Designing a nanobody against a Brachionus glutaredoxin domain-containing protein

Target, a glutaredoxin domain-containing protein from Brachionus: MGASFNKSEITQNSTTNLYEDFIQKTVNSNKIVVFSKTNCSYCTRAKALLSDLNLEYNTIELDRNEQCPESNCQSLIKSLVYQTRIRTVPQIFINGQLIGGYTDLESMSRDKQKFQEFLNKKN

Starting nanobody binder, numbered sequentially: QVQLAESGGGLVQPGGSLRLSCSASGGYFVINIMGWYRQAPGKQRELVASIRMIFKPKTNYADSVKGRFTISRDNVEKRVYLEMNNLKPEDTAVYYCNAQSAITEYWGQGTQVTVSS

Predicted structure:
Amino acid sequence: MGASFNKSEITQNSTTNLYEDFIQKTVNSNKIVVFSKTNCSYCTRAKALLSDLNLEYNTIELDRNEQCPESNCQSLIKSLVYQTRIRTVPQIFINGQLIGGYTDLESMSRDKQKFQEFLNKKN
Amino acid sequence: QVQLAESGGGLVQPGGSLRLSCSASGGYFVINIMGWYRQAPGKQRELVASIRMIFKPKTNYADSVKGRFTISRDNVEKRVYLEMNNLKPEDTAVYYCNAQSAITEYWGQGTQVTVSS
């Protein structure tokens, strides 16, 4: 347990909110977001799939601390896992909705009509 | 394939309470939203309550149940609960659990709730 909780746990540490807010802002401000690690093969395959579909995407590389709030990707990872209940990368968001990992994206993209309708969905 | 299991329906007198439970199982799918719909005989299925399963919980309620029903979740176990208080005869319906991924919806088999004296 890195961070200590004081007796006023109901006030919650503002650092916890920082990482949750960063995740929310990132996935709501960008159409496609891939939480990734640069040395992850499924992350590379997910990015290649998106590129093959001519889709632009944003990445947060969780092994590059400078990309994370306060240069602290460990805290961002903990928040991401807590919020999504997924302990692996990639974690892919489209239109603010969690798709899952590479296999989820690949499976979803096989239904081109349904996938295109989802991509064009407002929000 | 995701399977939804409901429980907690039954017969209750007006003013009574019931608690519905739904769990998702049967393989890995990302579920963004879970909730409850209901359908009375001869009527269209309608949303009762929904809750976001990722991030902070965000709830929606049908106007007809606000203040009487409360939805809650356990997003670790992929479960949702519907506390139904002050039940009225017009709440009589089959209640269906619903789970939504990005492009797919999943439905339970439904559980009967009957409010009658």

All structures and binding effects here are computational predictions, not experimental measurements.

Problem: The binder's Ala102, in CDR3, rests against target Met108 and Phe118. Does changing Ala102 to Leu weaken predicted binding?

Solution: Yes, greatly, so the starting design remains the running best. No reliable bound arrangement emerges, which suggests that this hydrophobic spot lacks room for a bulky, branched side chain.

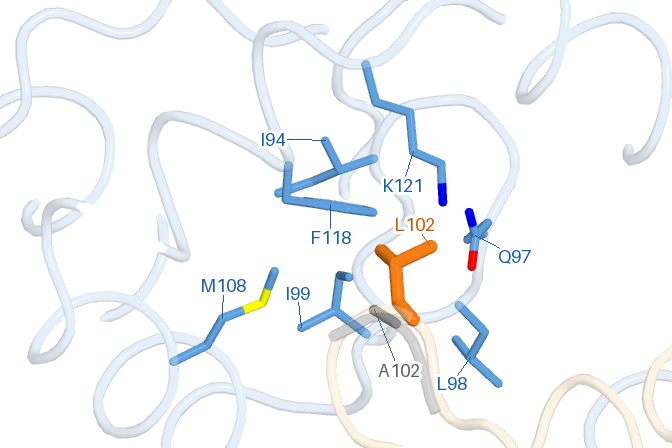
Ala102 to Leu, overlaid on the earlier pose, with the old side chain gray, the new one orange and target residues including Met108 and Phe118 blue. The close-ups each come from a single predicted structure, whose polar contacts are dashed; the text counts only contacts that most of the models share.

Problem: Binder Val30 contacts target Leu98 and Ile99, while binder Phe55 lies against target Ile23, Gln24, Gln83 and Phe93. What is the predicted consequence of Val30 to Ile with Phe55 to His?

Solution: Decline. The drop is large, and the candidate cannot be placed confidently. Polar histidine may suit the partly hydrophobic patch poorly, but either substitution could be responsible.

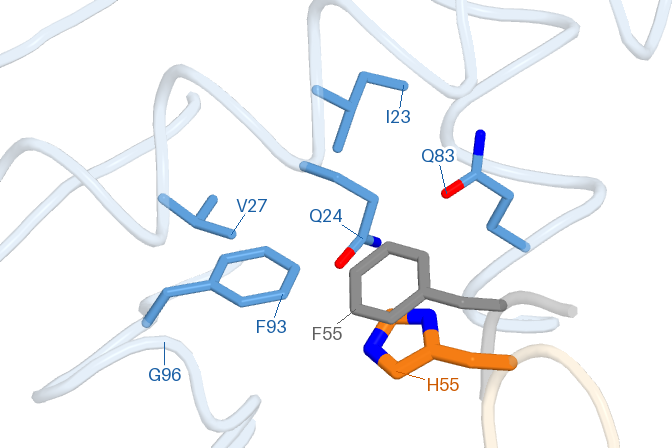
Phe55 to His, with target Ile23, Gln24, Gln83 and Phe93.

Problem: A candidate combines Ile33 to Lys, Ile54 to Leu and Ala102 to Gly. Ile33 has no stable partner, Ile54 touches target Leu98, and Ala102 meets target Met108 and Phe118. If the budget covers only predicted improvements, does it qualify?

Solution: It qualifies; predicted binding rises, and all three substitutions enter the running best. Lys33 stays unengaged, Leu54 keeps the Leu98 contact, and Gly102 only grazes alanine's partners. Binder Asn32 gains contact with target Gln97, and binder Lys56 a backbone hydrogen bond to target Glu20. Binder Val76 leaves target Arg85, and binder Ile103 loses its hydrogen bond to target Lys114. The loops may settle better overall, though no single substitution can be credited.

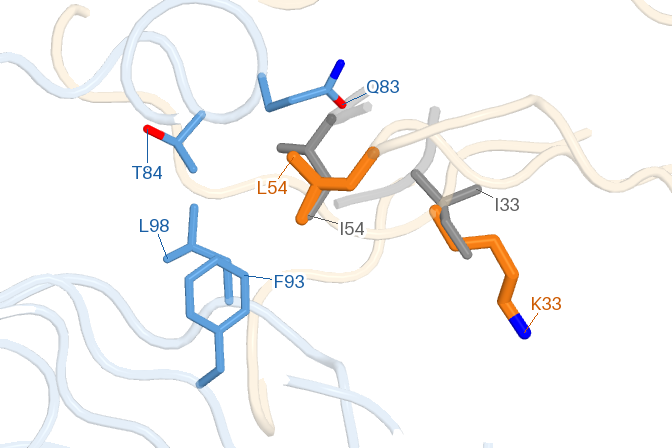
Ile54 to Leu and Ile33 to Lys, with target Gln83, Thr84, Phe93 and Leu98.

Problem: Binder Tyr28 brushes target Ile86, Gly100 and Asp104. Binder Val30 and Phe55 keep their earlier partners, with Phe55 also reaching target Val27. What is the verdict on Tyr28 to Ser, Val30 to Asn and Phe55 to Leu together?

Solution: Strongly detrimental to predicted binding. The model finds no convincing complex, possibly because hydrophobic surface is removed from CDR1 and CDR2 at once.

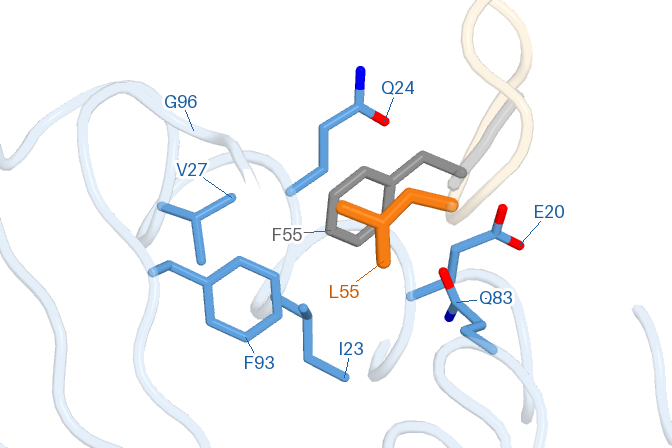
Phe55 to Leu, with target Ile23, Val27, Gln83 and Phe93.

Problem: In CDR3, Ile103 sits against target Met108, Lys114 and Phe118, while Glu105 makes no lasting contact. Is Ile103 to Met with Glu105 to Asp likely to harm binding?

Solution: No, it is predicted to help, and both substitutions are carried forward. Met103 keeps those partners, adds target Phe115 and restores the backbone hydrogen bond to Lys114. Asp105 stays unengaged. Methionine's longer, flexible chain plausibly fits this helical surface better, although its effect is not isolated.

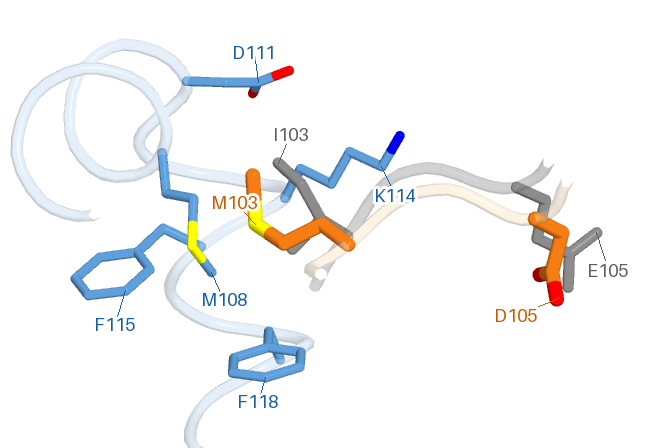
Ile103 to Met and Glu105 to Asp, with target Met108, Lys114, Phe115 and Phe118.

Problem: Asn32, in CDR1, touches target Gln97 and hydrogen-bonds to the backbone of target Leu98. True or false: Asn32 to His weakens predicted binding.

Solution: True, by a wide margin, and no trustworthy pose remains. Asparagine's compact amide probably meets the target strand with a geometry that a ring cannot copy.

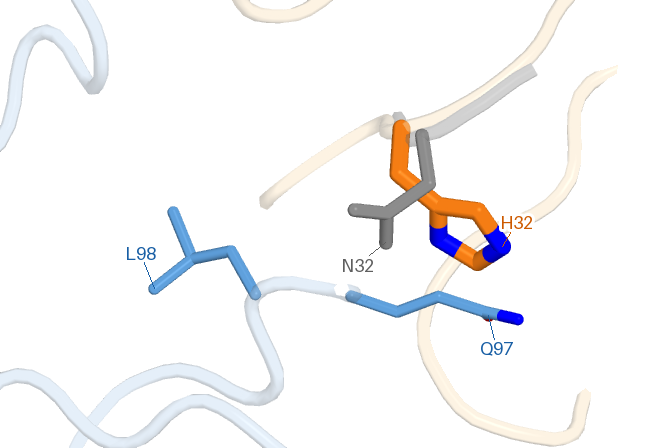
Asn32 to His, with target Gln97 and Leu98.

Problem: Lys56, in CDR2, makes a backbone hydrogen bond to target Glu20 and a salt bridge with target Asp21. Does Lys56 to Tyr weaken binding?

Solution: Yes, predicted binding falls sharply. Tyrosine contacts and hydrogen-bonds to both acidic residues, but the salt bridge disappears, as does binder Met103's hydrogen bond to target Lys114. Positive charge seems to matter more here than added packing.

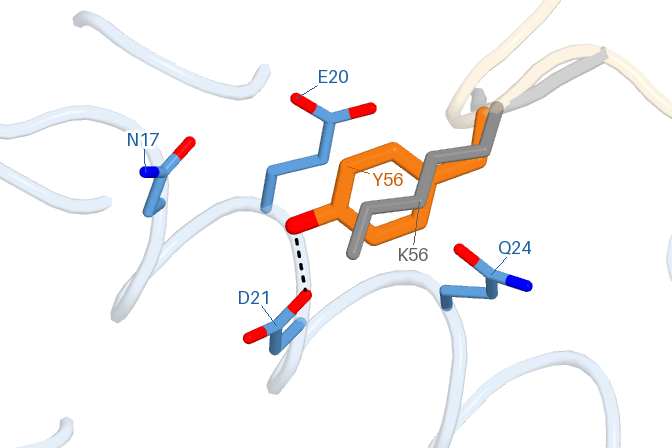
Lys56 to Tyr, with target Glu20 and Asp21.

Problem: Binder Tyr28 skims target Ile86, Gly100 and Asp104, and binder Leu54 leans on target Leu98. What verdict describes the predicted effect of Tyr28 to Lys with Leu54 to Gln?

Solution: Decline. Lys28 finds no steady partner, while Gln54 still meets Leu98. Losing an aromatic ring or placing an amide against leucine may outweigh the contacts gained elsewhere, with target Glu20 and Arg85.

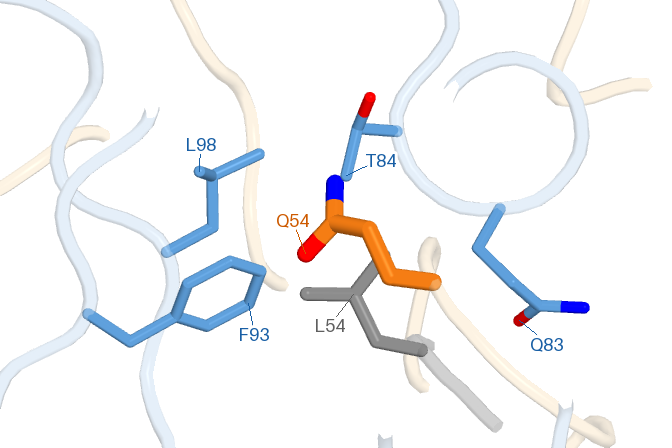
Leu54 to Gln, with target Phe93 and Leu98.

Problem: Binder Phe55 nestles among target Ile23, Gln24, Val27, Gln83 and Phe93, with a backbone hydrogen bond to Gln83. Does Phe55 to Gly earn a place in a budget reserved for improvements?

Solution: It does not; computed binding drops steeply, with no dependable placement of the binder. This lone substitution suggests that the ring is an anchor, though glycine may also loosen the loop.

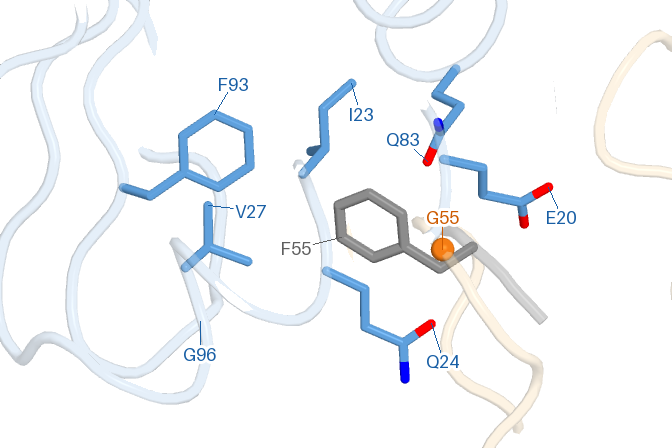
Phe55 to Gly, with target Ile23, Gln24, Val27, Gln83 and Phe93.

Problem: Binder Asn32 lies beside target Gln97, bonded to the backbone of target Leu98. What is the verdict on Asn32 to Gly?

Solution: Severely detrimental in the prediction, which yields no credible complex. Since removing the side chain hurts, as enlarging it does, the amide's hydrogen bond is probably important.

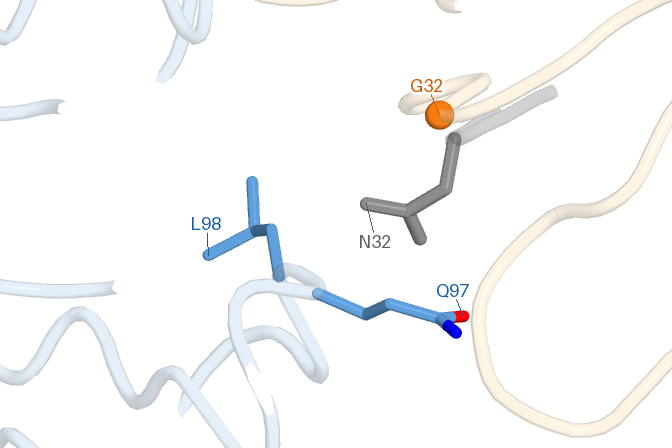
Asn32 to Gly, with target Gln97 and Leu98.

Problem: Ser101, in CDR3, has no persistent contact with the target. Is Ser101 to Gly likely to be harmful?

Solution: No, it is predicted to be beneficial and joins the running best. Gly101 only brushes target Gln97. Binder Val30 and Val76 regain target Ile99 and Arg85, respectively, while binder Met103 loses its hydrogen bond to target Lys114. Glycine's own contacts do not explain the gain; its flexibility may let the binder reseat.

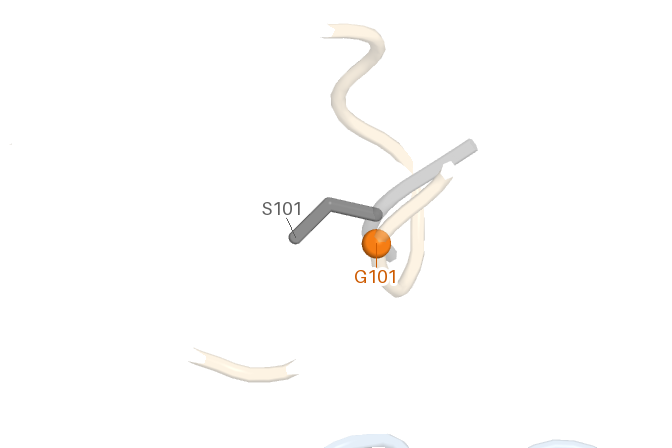
Ser101 to Gly, with no target residue near enough to be drawn.

Problem: Binder Tyr28 now presses against target Ile86 and Asp104 and hydrogen-bonds to the latter. True or false: Tyr28 to Leu makes a weaker binder.

Solution: True, it is predicted to be weaker. Leu28 holds no steady contact, and binder Val30 loses target Ile99. Leucine's shorter reach and lack of a hydroxyl are likely causes.

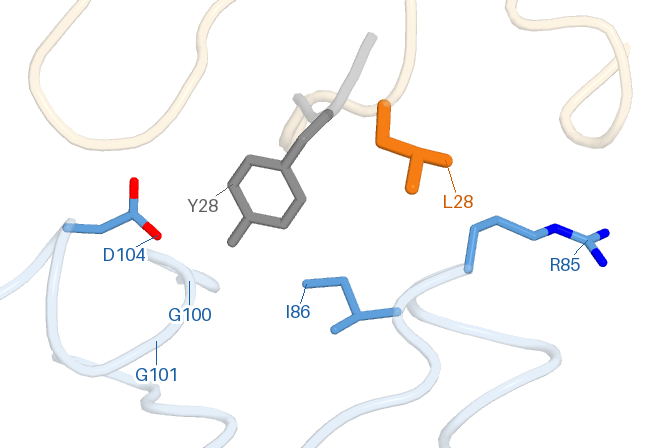
Tyr28 to Leu, with target Ile86 and Asp104.

Problem: Binder Tyr28 engages target Ile86 and Asp104, Phe55 covers target Glu20, Ile23, Gln24, Val27 and Gln83, and Met103 spans target Met108, Lys114, Phe115 and Phe118. Does combining Tyr28 to Arg, Phe55 to Leu and Met103 to Val weaken binding?

Solution: Yes, modelled binding is far weaker. Arg28 forms a salt bridge with Asp104, but Leu55 loses Glu20 and Val27, and Val103 loses Lys114 and Phe115. Packing on target Leu98 and Ile99 also thins. The new charge pair apparently cannot repay these combined losses.

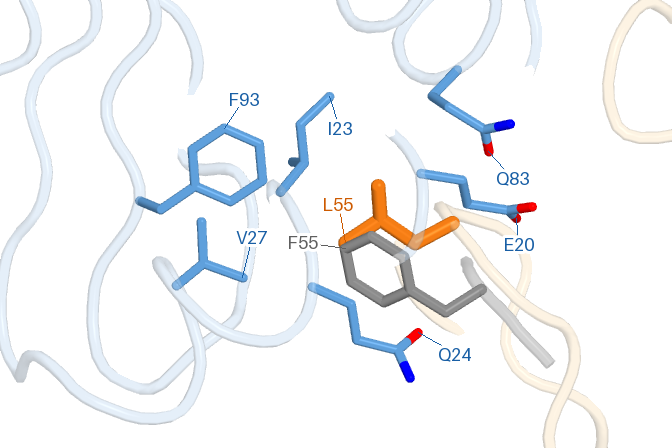
Phe55 to Leu, with target Glu20, Ile23, Gln24, Val27 and Gln83.

Problem: Binder Gly102 lightly touches target Leu98, Ile99 and Phe118. What does Gly102 to Lys bring for predicted binding?

Solution: Decline. Lys102 contacts target Ile99 and Met108 and forms a salt bridge with target Asp104. Binder Met103 regains its hydrogen bond to target Lys114 but loses target Phe115. The added contacts leave the decline unexplained, though bulk at 102 may strain the loop, as leucine also suggests.

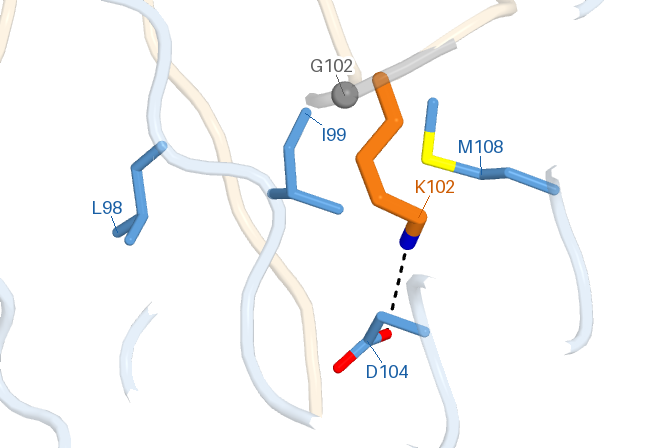
Gly102 to Lys, with target Leu98, Ile99, Asp104 and Met108.

Problem: Binder Tyr28 bonds to target Asp104, Arg52 grazes target Gln24, and Lys56 engages target Glu20 and Asp21. With funds only for improvements, does combining Tyr28 to Val, Arg52 to Asp and Lys56 to Asp qualify?

Solution: It does not; expected binding goes far down. Val28 and Asp52 lack stable partners, and contacts with target Ile99 and Arg85 are lost. Asp56 hydrogen-bonds to Gln24 but puts negative charge beside Glu20. Repulsion probably contributes, alongside the missing tyrosine.

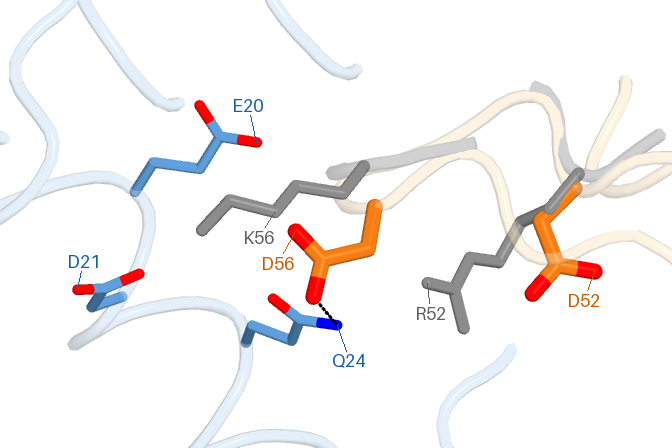
Lys56 to Asp and Arg52 to Asp, with target Glu20, Asp21 and Gln24.

Problem: Binder Tyr28 lies against target Ile86 and hydrogen-bonds to target Asp104. What is the verdict on Tyr28 to Phe?

Solution: Detrimental to predicted binding. Phe28 merely skims target Arg87, and binder Val76 loses target Arg85. Only the hydroxyl is removed, so its hydrogen bond likely holds the ring in place.

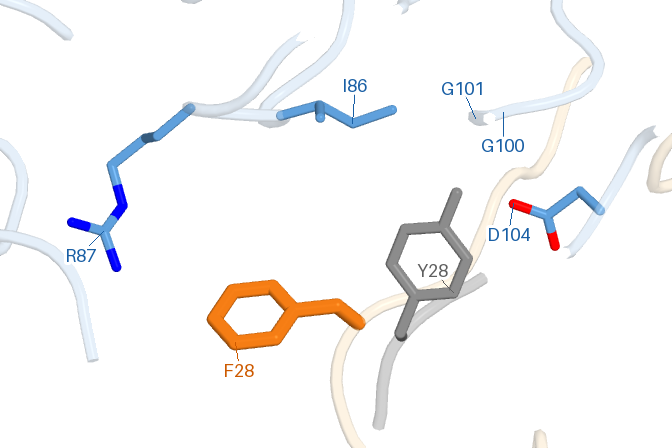
Tyr28 to Phe, with target Ile86, Arg87 and Asp104.

Problem: Binder Asn32 fits against target Gln97 and Leu98, still bonded to the latter's backbone. Is Asn32 to Leu likely to be harmful?

Solution: Yes, it is predicted to be very harmful, leaving the bound position uncertain. Leucine is similar in size but its side chain cannot hydrogen-bond, which again points to the amide.

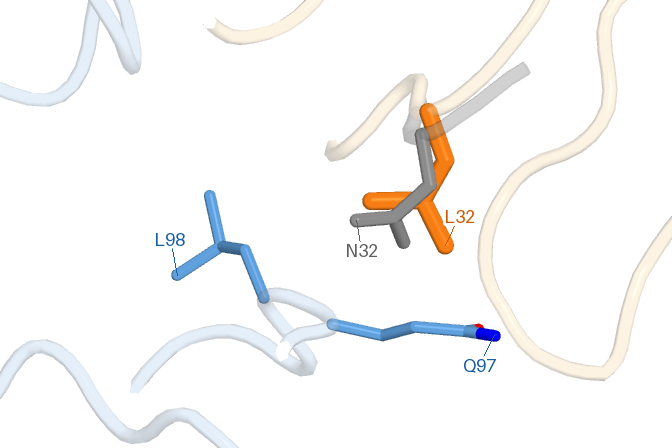
Asn32 to Leu, with target Gln97 and Leu98.

The overall best design carries Ile33 to Lys, Ile54 to Leu, Ser101 to Gly, Ala102 to Gly, Ile103 to Met and Glu105 to Asp. It is predicted to bind far better than the start, with a confidently modelled interface.

Final sequence: QVQLAESGGGLVQPGGSLRLSCSASGGYFVINKMGWYRQAPGKQRELVASIRMLFKPKTNYADSVKGRFTISRDNVEKRVYLEMNNLKPEDTAVYYCNAQGGMTDYWGQGTQVTVSS

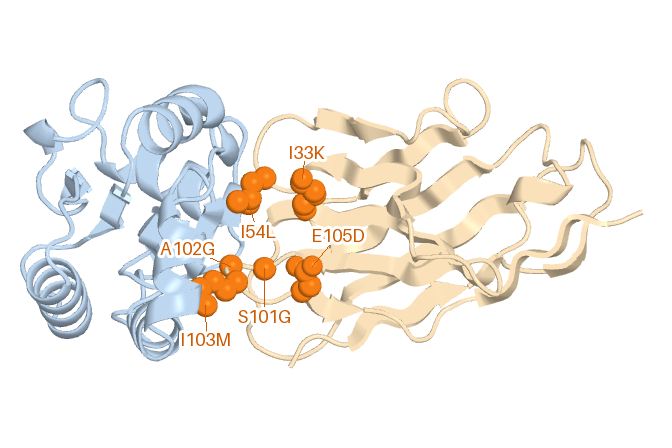
The final complex, with the target pale blue, the binder pale orange and side chains that differ from the start as orange spheres.

Against this target, the predictions favor precise hydrogen bonding in CDR1: Tyr28 to target Asp104, and Asn32 to the backbone of target Leu98. In CDR2 they favor aromatic Phe55 against target Ile23, Val27 and Gln83, and positive Lys56 beside target Glu20 and Asp21. In CDR3 they favor glycines at 101 and 102, followed by a long, flexible hydrophobic residue such as Met103 against target Met108, Phe115 and Phe118. Binder Val30 and Leu54 add nonpolar packing around target Leu98, and framework Val76 rests on target Arg85.

The predictions disfavor bulk at binder position 102, replacing the amide at 32, and removing the hydroxyl at 28, the ring at 55 or the positive charge at 56, even when the replacement makes new contacts.